# Designing a nanobody against the quinol monooxygenase YgiN

The target is the quinol monooxygenase YgiN from Geodermatophilus.

Target sequence: MSLLVIHLCWTDAGPEELARLQRLLPPVRLLREGPCLHRRTWPSGSRVLGIEVWGDDDAARRHLDELPLDSVAAGLEAPTVVVLVFPEAYRSVLPIVVGTTGEDRDVLSPFAAASARR

Starting nanobody, numbered sequentially along the chain: QVQLQESGGGLVQAGGSLRLSCAASGSGIYFPGMGWYRQAPGKEREFVAGIATRRRTKYADSVKGRFTISRDNDTVYLQMNSLKPEDTAVYYCAAGNNYNLYRAGNVDYWGQGTQVTVSS

Predicted complex (target, then binder):
């Protein structure tokens, strides 16, 4: 019914925390089916930023409930989270929304705009 | 446009109970943190209780054991039992993009408030 685009920001995150986080939350590249359709995380200054796409609201909510525990396991505090909800019909334009090739991932994140003002 | 609407406030005698509700409105919104703050006359707004989307909760020491926070999606509830006159305050619903709402700076949206008055 809906697609959820989830923006994530972990503060005080370095390369070791990112590596642990990616083992717990592996990258997912634009799947056609499944609860989690897309996941990318990347370093941005002293933070790790992330974007996810979920096609199942209940699965996404369960994931968000577990996210603080996954973060602690990676050595991080729980992230700040922004969720955007799109109609299912937007599935065909998701590559544009989440950027799938060579693009600056920071420009897709609401958290990077706040950081740039510093 | 996000709006938080509180209900359930009122006048109650000491020892009594009230249940507050707060519904978040705005299409397709999810908040990692929801909770309650309160402000008594002449005092600063203070944290009362917070909850993530599951039963991960936090309470101010002054209300532990008497108040229970719960959540159903984008609606948060506060069951207040064994009320005391010092619980008299305006109670504000709070929501945020951060799981930890015990710091007011993490609150992104506030409700308009509902008065709770506990008489002796």

Every structure and every effect on binding described here is a computational prediction, not a measurement.

## CDR1 and the target strand

The first variant carries P32I in the binder's CDR1, where proline packs against target V81. It ranks far better than the starting design and becomes the running best. Isoleucine reaches target L64 as well as V81, and binder G28 and Y30 gain backbone hydrogen bonds to target V85 and V83. Replacing the rigid proline probably lets the loop pair with the target strand.

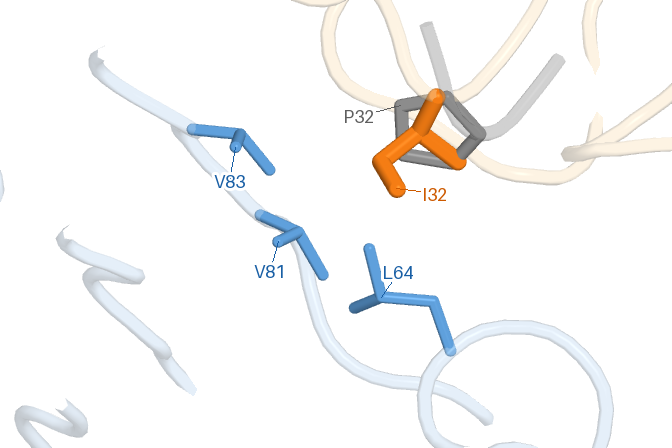
P32I near target L64, V81 and V83, with the old side chain gray, the new one orange and target residues blue. Dashes in these pictures mark polar contacts in a single prediction; some don't hold up in repeat predictions, and the text doesn't count them.

Y30L replaces a binder tyrosine that rests on target R61, L64 and V83 while bonding to the V83 backbone. The mutation is predicted to be very harmful and is dropped. No reliable binding pose emerges, which suggests that leucine cannot cover this patch as a broad ring does.

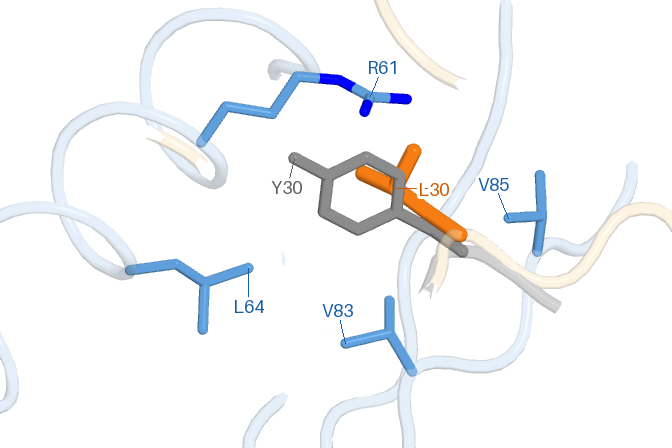
Y30L laid onto the earlier pose, near target R61, L64 and V83.

## CDR3 and the target strand

In CDR3, binder N98 only grazes target T80. The N98K variant is expected to be a stronger binder and becomes the running best. Lysine donates a hydrogen bond to T80, apparently because its longer, flexible chain spans the gap.

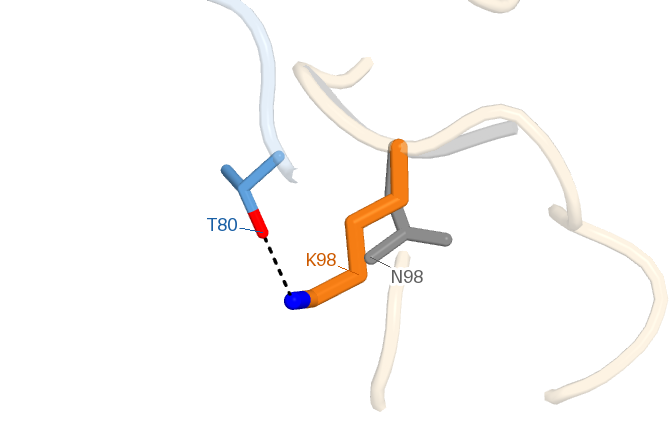
N98K beside target T80.

Next door, N97F changes a binder residue that packs on target V81 and V82 and pairs with the V81 backbone. This is computed to be favorable and is carried forward. Phenylalanine keeps the same contacts, so the gain may come from setting a nonpolar ring, in place of a polar amide, against two valines.

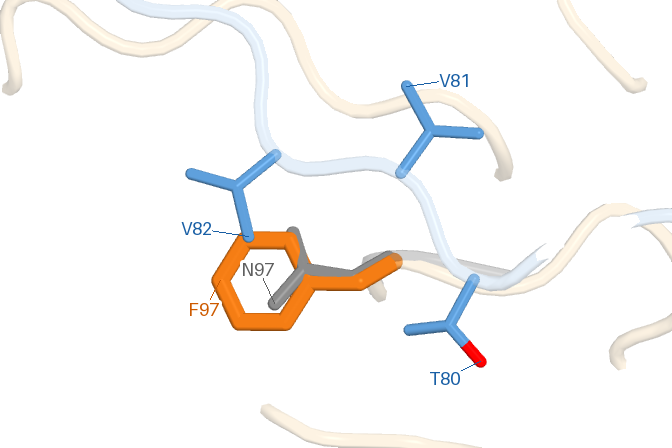
N97F beside target T80, V81 and V82.

Binder Y99 lies against target L64, P68, A78 and P79 and donates a hydrogen bond to the L64 backbone. Y99E ranks far worse and is discarded. The complex has no dependable pose, plausibly because glutamate removes the ring and brings a charge into a nonpolar hollow.

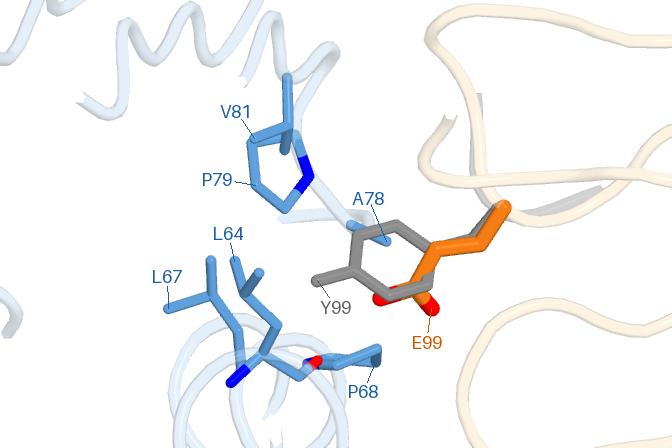
Y99E laid onto the earlier pose, near target L64, P68, A78 and P79.

## The helix face and the edges of the site

Y30W revisits the binder tyrosine covering target R61, L64 and V83. The mutation is predicted to be harmless but no improvement, so tyrosine stays. Tryptophan preserves the packing and the backbone bond to V83, implying that either large aromatic can serve.

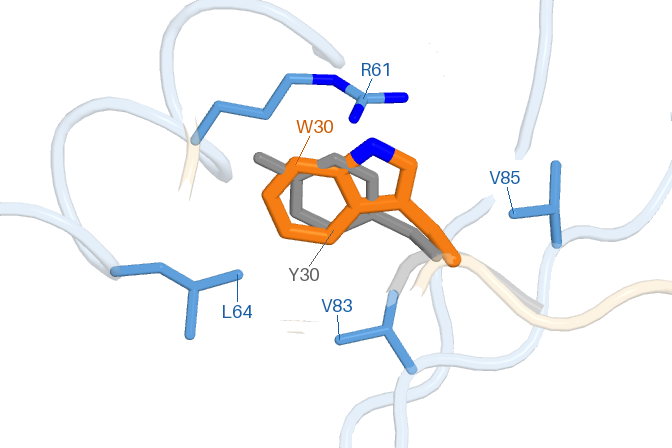
Y30W against target R61, L64 and V83.

In CDR2, binder R54 packs on target R61 and holds D65 through a salt bridge and a backbone hydrogen bond. R54N is expected to be a weaker binder and is set aside. Asparagine still touches D65 and keeps the backbone bond, but the salt bridge and R61 contact vanish. Binder T53 also loses its contacts with target L64 and D65, so a shifted loop may be part of the cost.

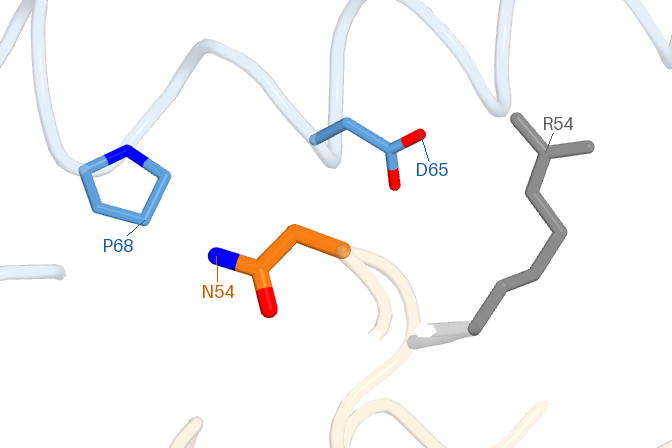
R54N near target D65 and P68, with the old binder laid onto the new pose.

K98R exchanges the binder lysine that hydrogen-bonds to target T80. The variant ranks about level with the running best, which keeps lysine. Arginine merely brushes T80, so that bond may not be the whole reason lysine helps. A long, positive side chain could be enough.

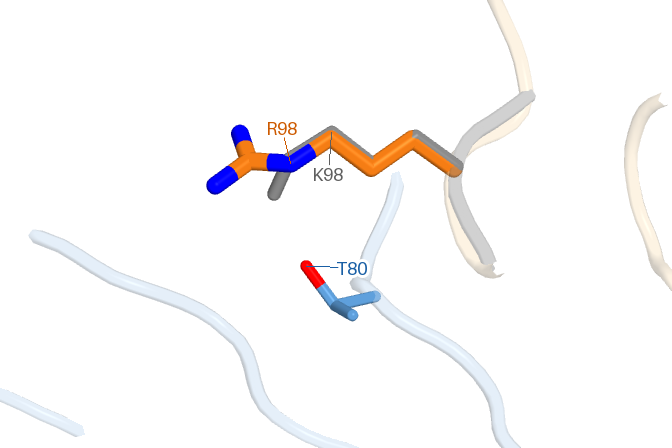
K98R beside target T80.

R54L again replaces the binder arginine that touches target R61 and pairs with D65. It is computed to be neutral and is not adopted. Leucine retains only the backbone bond to D65, so the salt bridge seems dispensable. Unlike asparagine, it leaves the contacts of binder T53 intact, which may explain the difference.

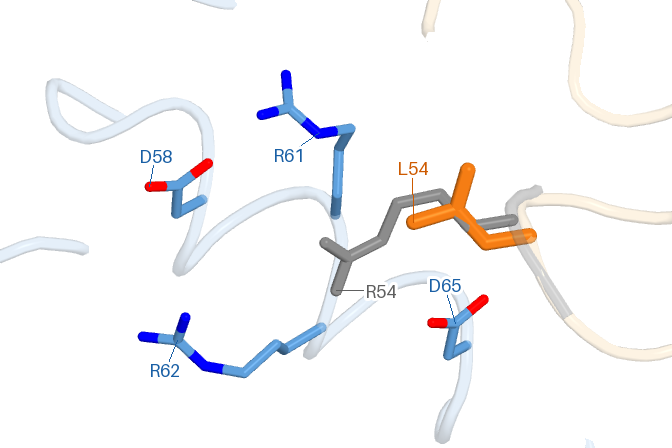
R54L near target D58, R61, R62 and D65.

Binder I29, in CDR1, makes only glancing contact with target V83 and L84. I29K is computed to be unfavorable, and isoleucine remains. Lysine packs on L84, but binder framework residue N73 loses a hydrogen bond to target R61. A charge may sit poorly beside this nonpolar strand.

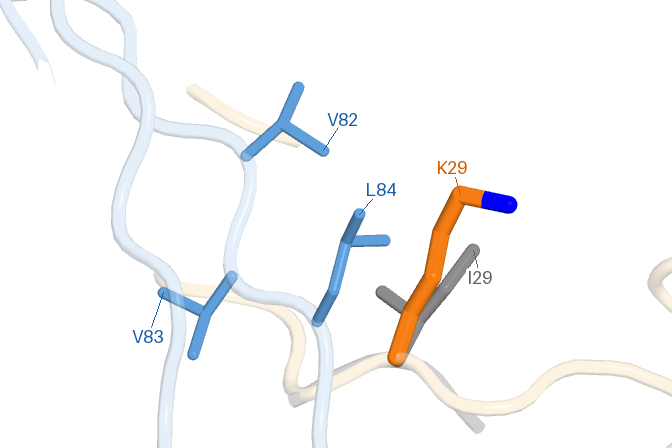
I29K near target V82, V83 and L84.

## Side chains around target L64

Y99W enlarges the binder ring that sits among target L64, P68, A78 and P79. The variant ranks worse and is left behind. Tryptophan keeps the bond to the L64 backbone and trades packing on L64 for L67 and V81. However, binder K98 goes from bonding with target T80 to simply touching it, and binder T53 stops packing on target D65. The extra bulk seems to nudge neighboring contacts out of place.

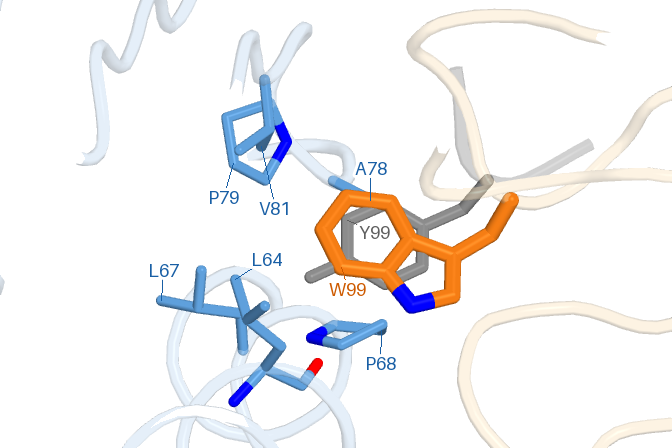
Y99W among target L64, L67, P68, P79 and V81.

Y30Q puts glutamine where the binder's tyrosine covers target R61, L64 and V83. It is expected to be a much weaker binder and is rejected. As with leucine, no convincing pose is found. With tryptophan tolerated and both nonaromatic replacements failing, a broad ring appears to be the requirement.

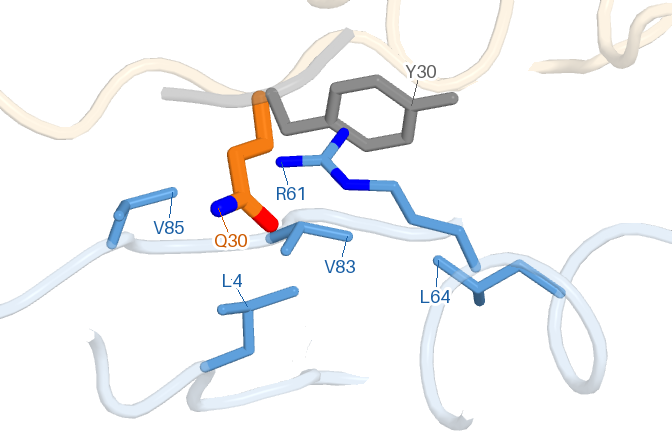
Y30Q laid onto the earlier pose, near target R61, L64 and V83.

Binder I32 packs against target L64 and V81. I32Y is predicted to be very harmful, so isoleucine is retained. Tyrosine keeps both contacts and bonds to the L64 backbone, but binder Y99 loses its own bond and packing there, and binder K98 loses its bond to target T80. The two tyrosines probably compete for one space.

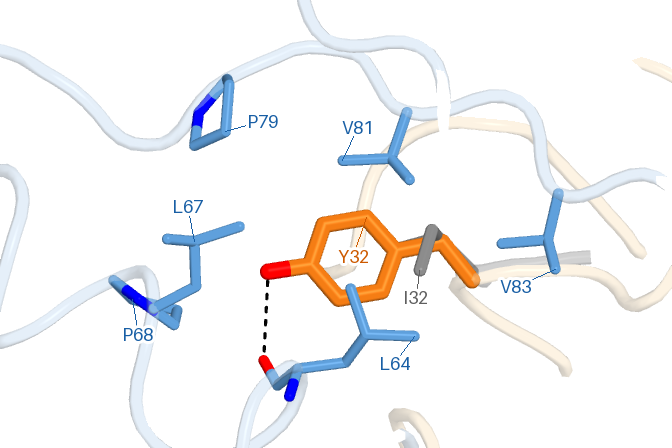
I32Y near target L64, P68, P79 and V81.

Y99F removes only the binder hydroxyl that bonds to the target L64 backbone. The ranking is essentially unchanged, and tyrosine stays. Phenylalanine packs on target L67, P68, A78, P79 and V81 without that bond, suggesting that ring size and nonpolar contact matter more than the hydroxyl.

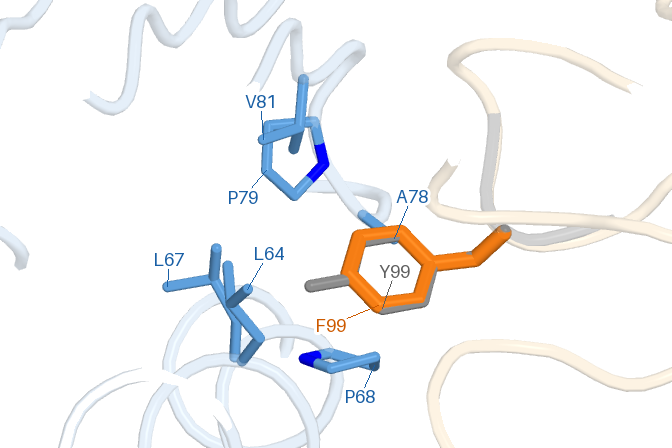
Y99F among target L67, P68, A78, P79 and V81.

## CDR2 and CDR1 beside the helix

T53G strips the side chain from a binder residue that packs on target L64 and D65 and hydrogen-bonds to D65. The variant ranks better and becomes the running best. Glycine hardly meets D65, but binder R54 gains packing on target R62 and D65. Less bulk and a freer backbone may let CDR2 settle against the helix.

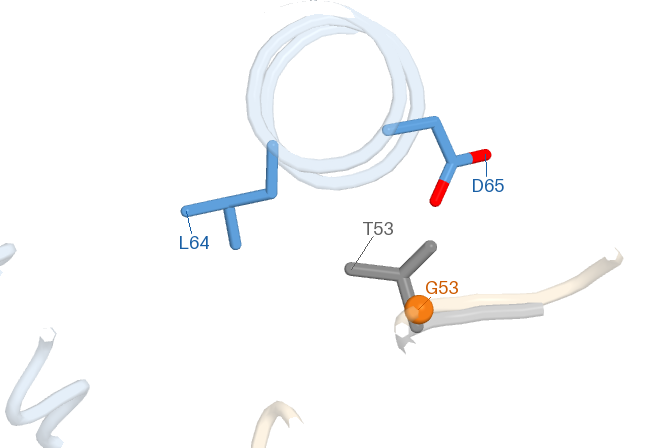
T53G beside target L64 and D65.

In this background, binder I32 packs only on target V81. Shortening it with I32V is predicted to be harmless, without a gain, so isoleucine stays. Valine holds the same contact, and the missing carbon seems to contribute little.

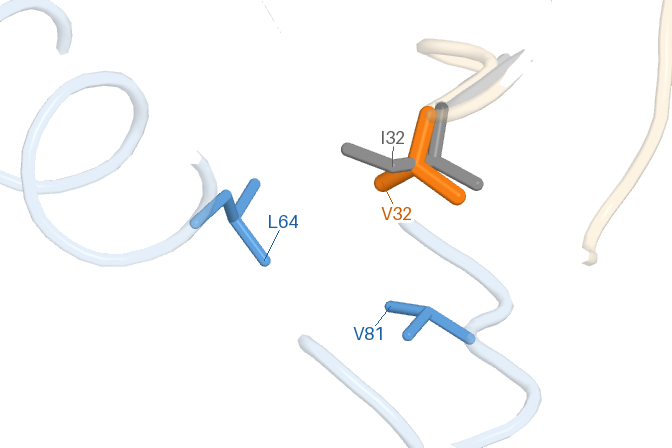
I32V near target L64 and V81.

I32L rearranges the binder side chain touching target V81 without changing its size. It is computed to be unfavorable and is not kept. Leucine reaches both L64 and V81, so the contacts do not explain the decline. The position may prefer branching next to the backbone, which isoleucine and valine share.

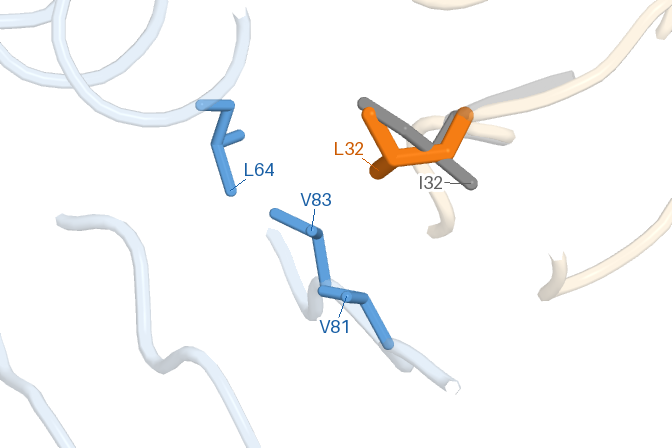
I32L near target L64, V81 and V83.

I32Y is now tested alongside G53, again replacing the binder isoleucine on target V81. The variant ranks far worse and is dropped. Tyrosine packs and bonds at target L64 but leaves V81, while binder Y99 loses its packing on L64 and binder K98 its bond to target T80. Trimming CDR2 apparently does not relieve the crowding.

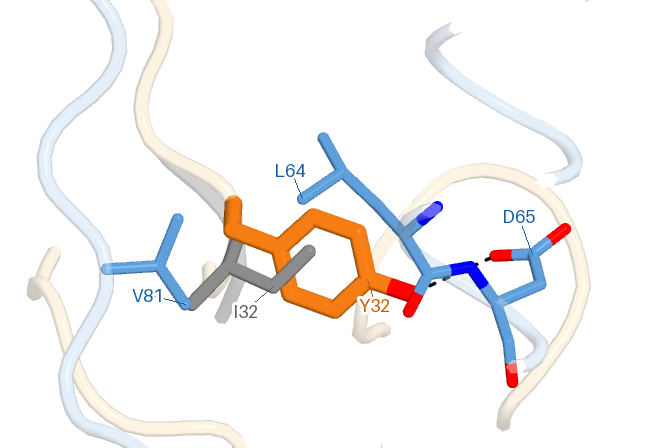
I32Y near target L64, D65 and V81.

R56K alters a binder CDR2 arginine that leans on target P68. The mutation is computed to be neutral, and arginine is kept. Lysine makes no persistent contact with the target, which suggests that this peripheral position adds little.

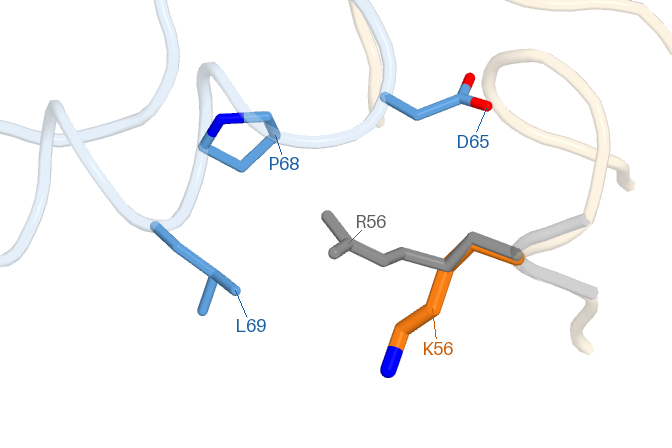
R56K near target D65, P68 and L69.

## The assembled interface

The best design overall carries P32I/T53G/N97F/N98K. It ranks far better than the start, and its interface is predicted with confidence.

Final sequence: QVQLQESGGGLVQAGGSLRLSCAASGSGIYFIGMGWYRQAPGKEREFVAGIAGRRRTKYADSVKGRFTISRDNDTVYLQMNSLKPEDTAVYYCAAGFKYNLYRAGNVDYWGQGTQVTVSS

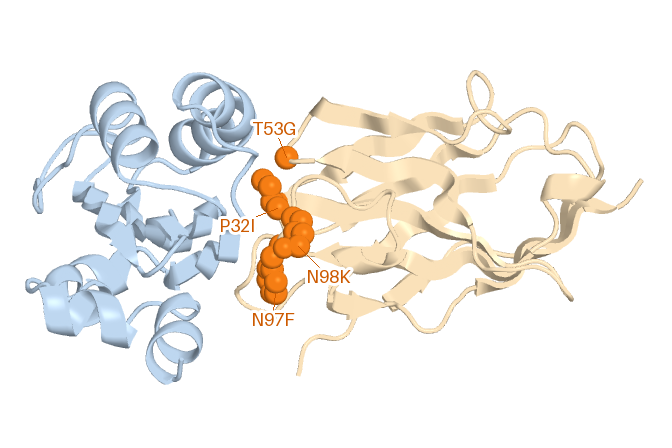
The whole final complex, with the target pale blue, the binder pale orange and side chains that differ from the start as orange spheres.

The predictions favor a binder that pairs its backbone with the target strand, joining binder G28, Y30 and F97 to target V85, V83 and V81, while two aromatic rings cover the adjacent surface. Binder position 30 needs a large ring, tyrosine or tryptophan, over target R61, L64 and V83. Position 99 suits tyrosine or phenylalanine in the hollow around target P68, A78, P79 and V81. Binder position 32 favors isoleucine or valine on target V81, and position 97 prefers phenylalanine to asparagine against V81 and V82.

At the binder's edges, the predictions favor lysine or arginine at 98 near target T80, and glycine at 53. Position 54, facing target D65, accepts arginine or leucine, and 56 accepts arginine or lysine.

The binder changes to avoid are leucine or glutamine at 30, glutamate at 99, and tyrosine or the original proline at 32. Smaller predicted penalties come from leucine at 32, tryptophan at 99, lysine at 29 and asparagine at 54.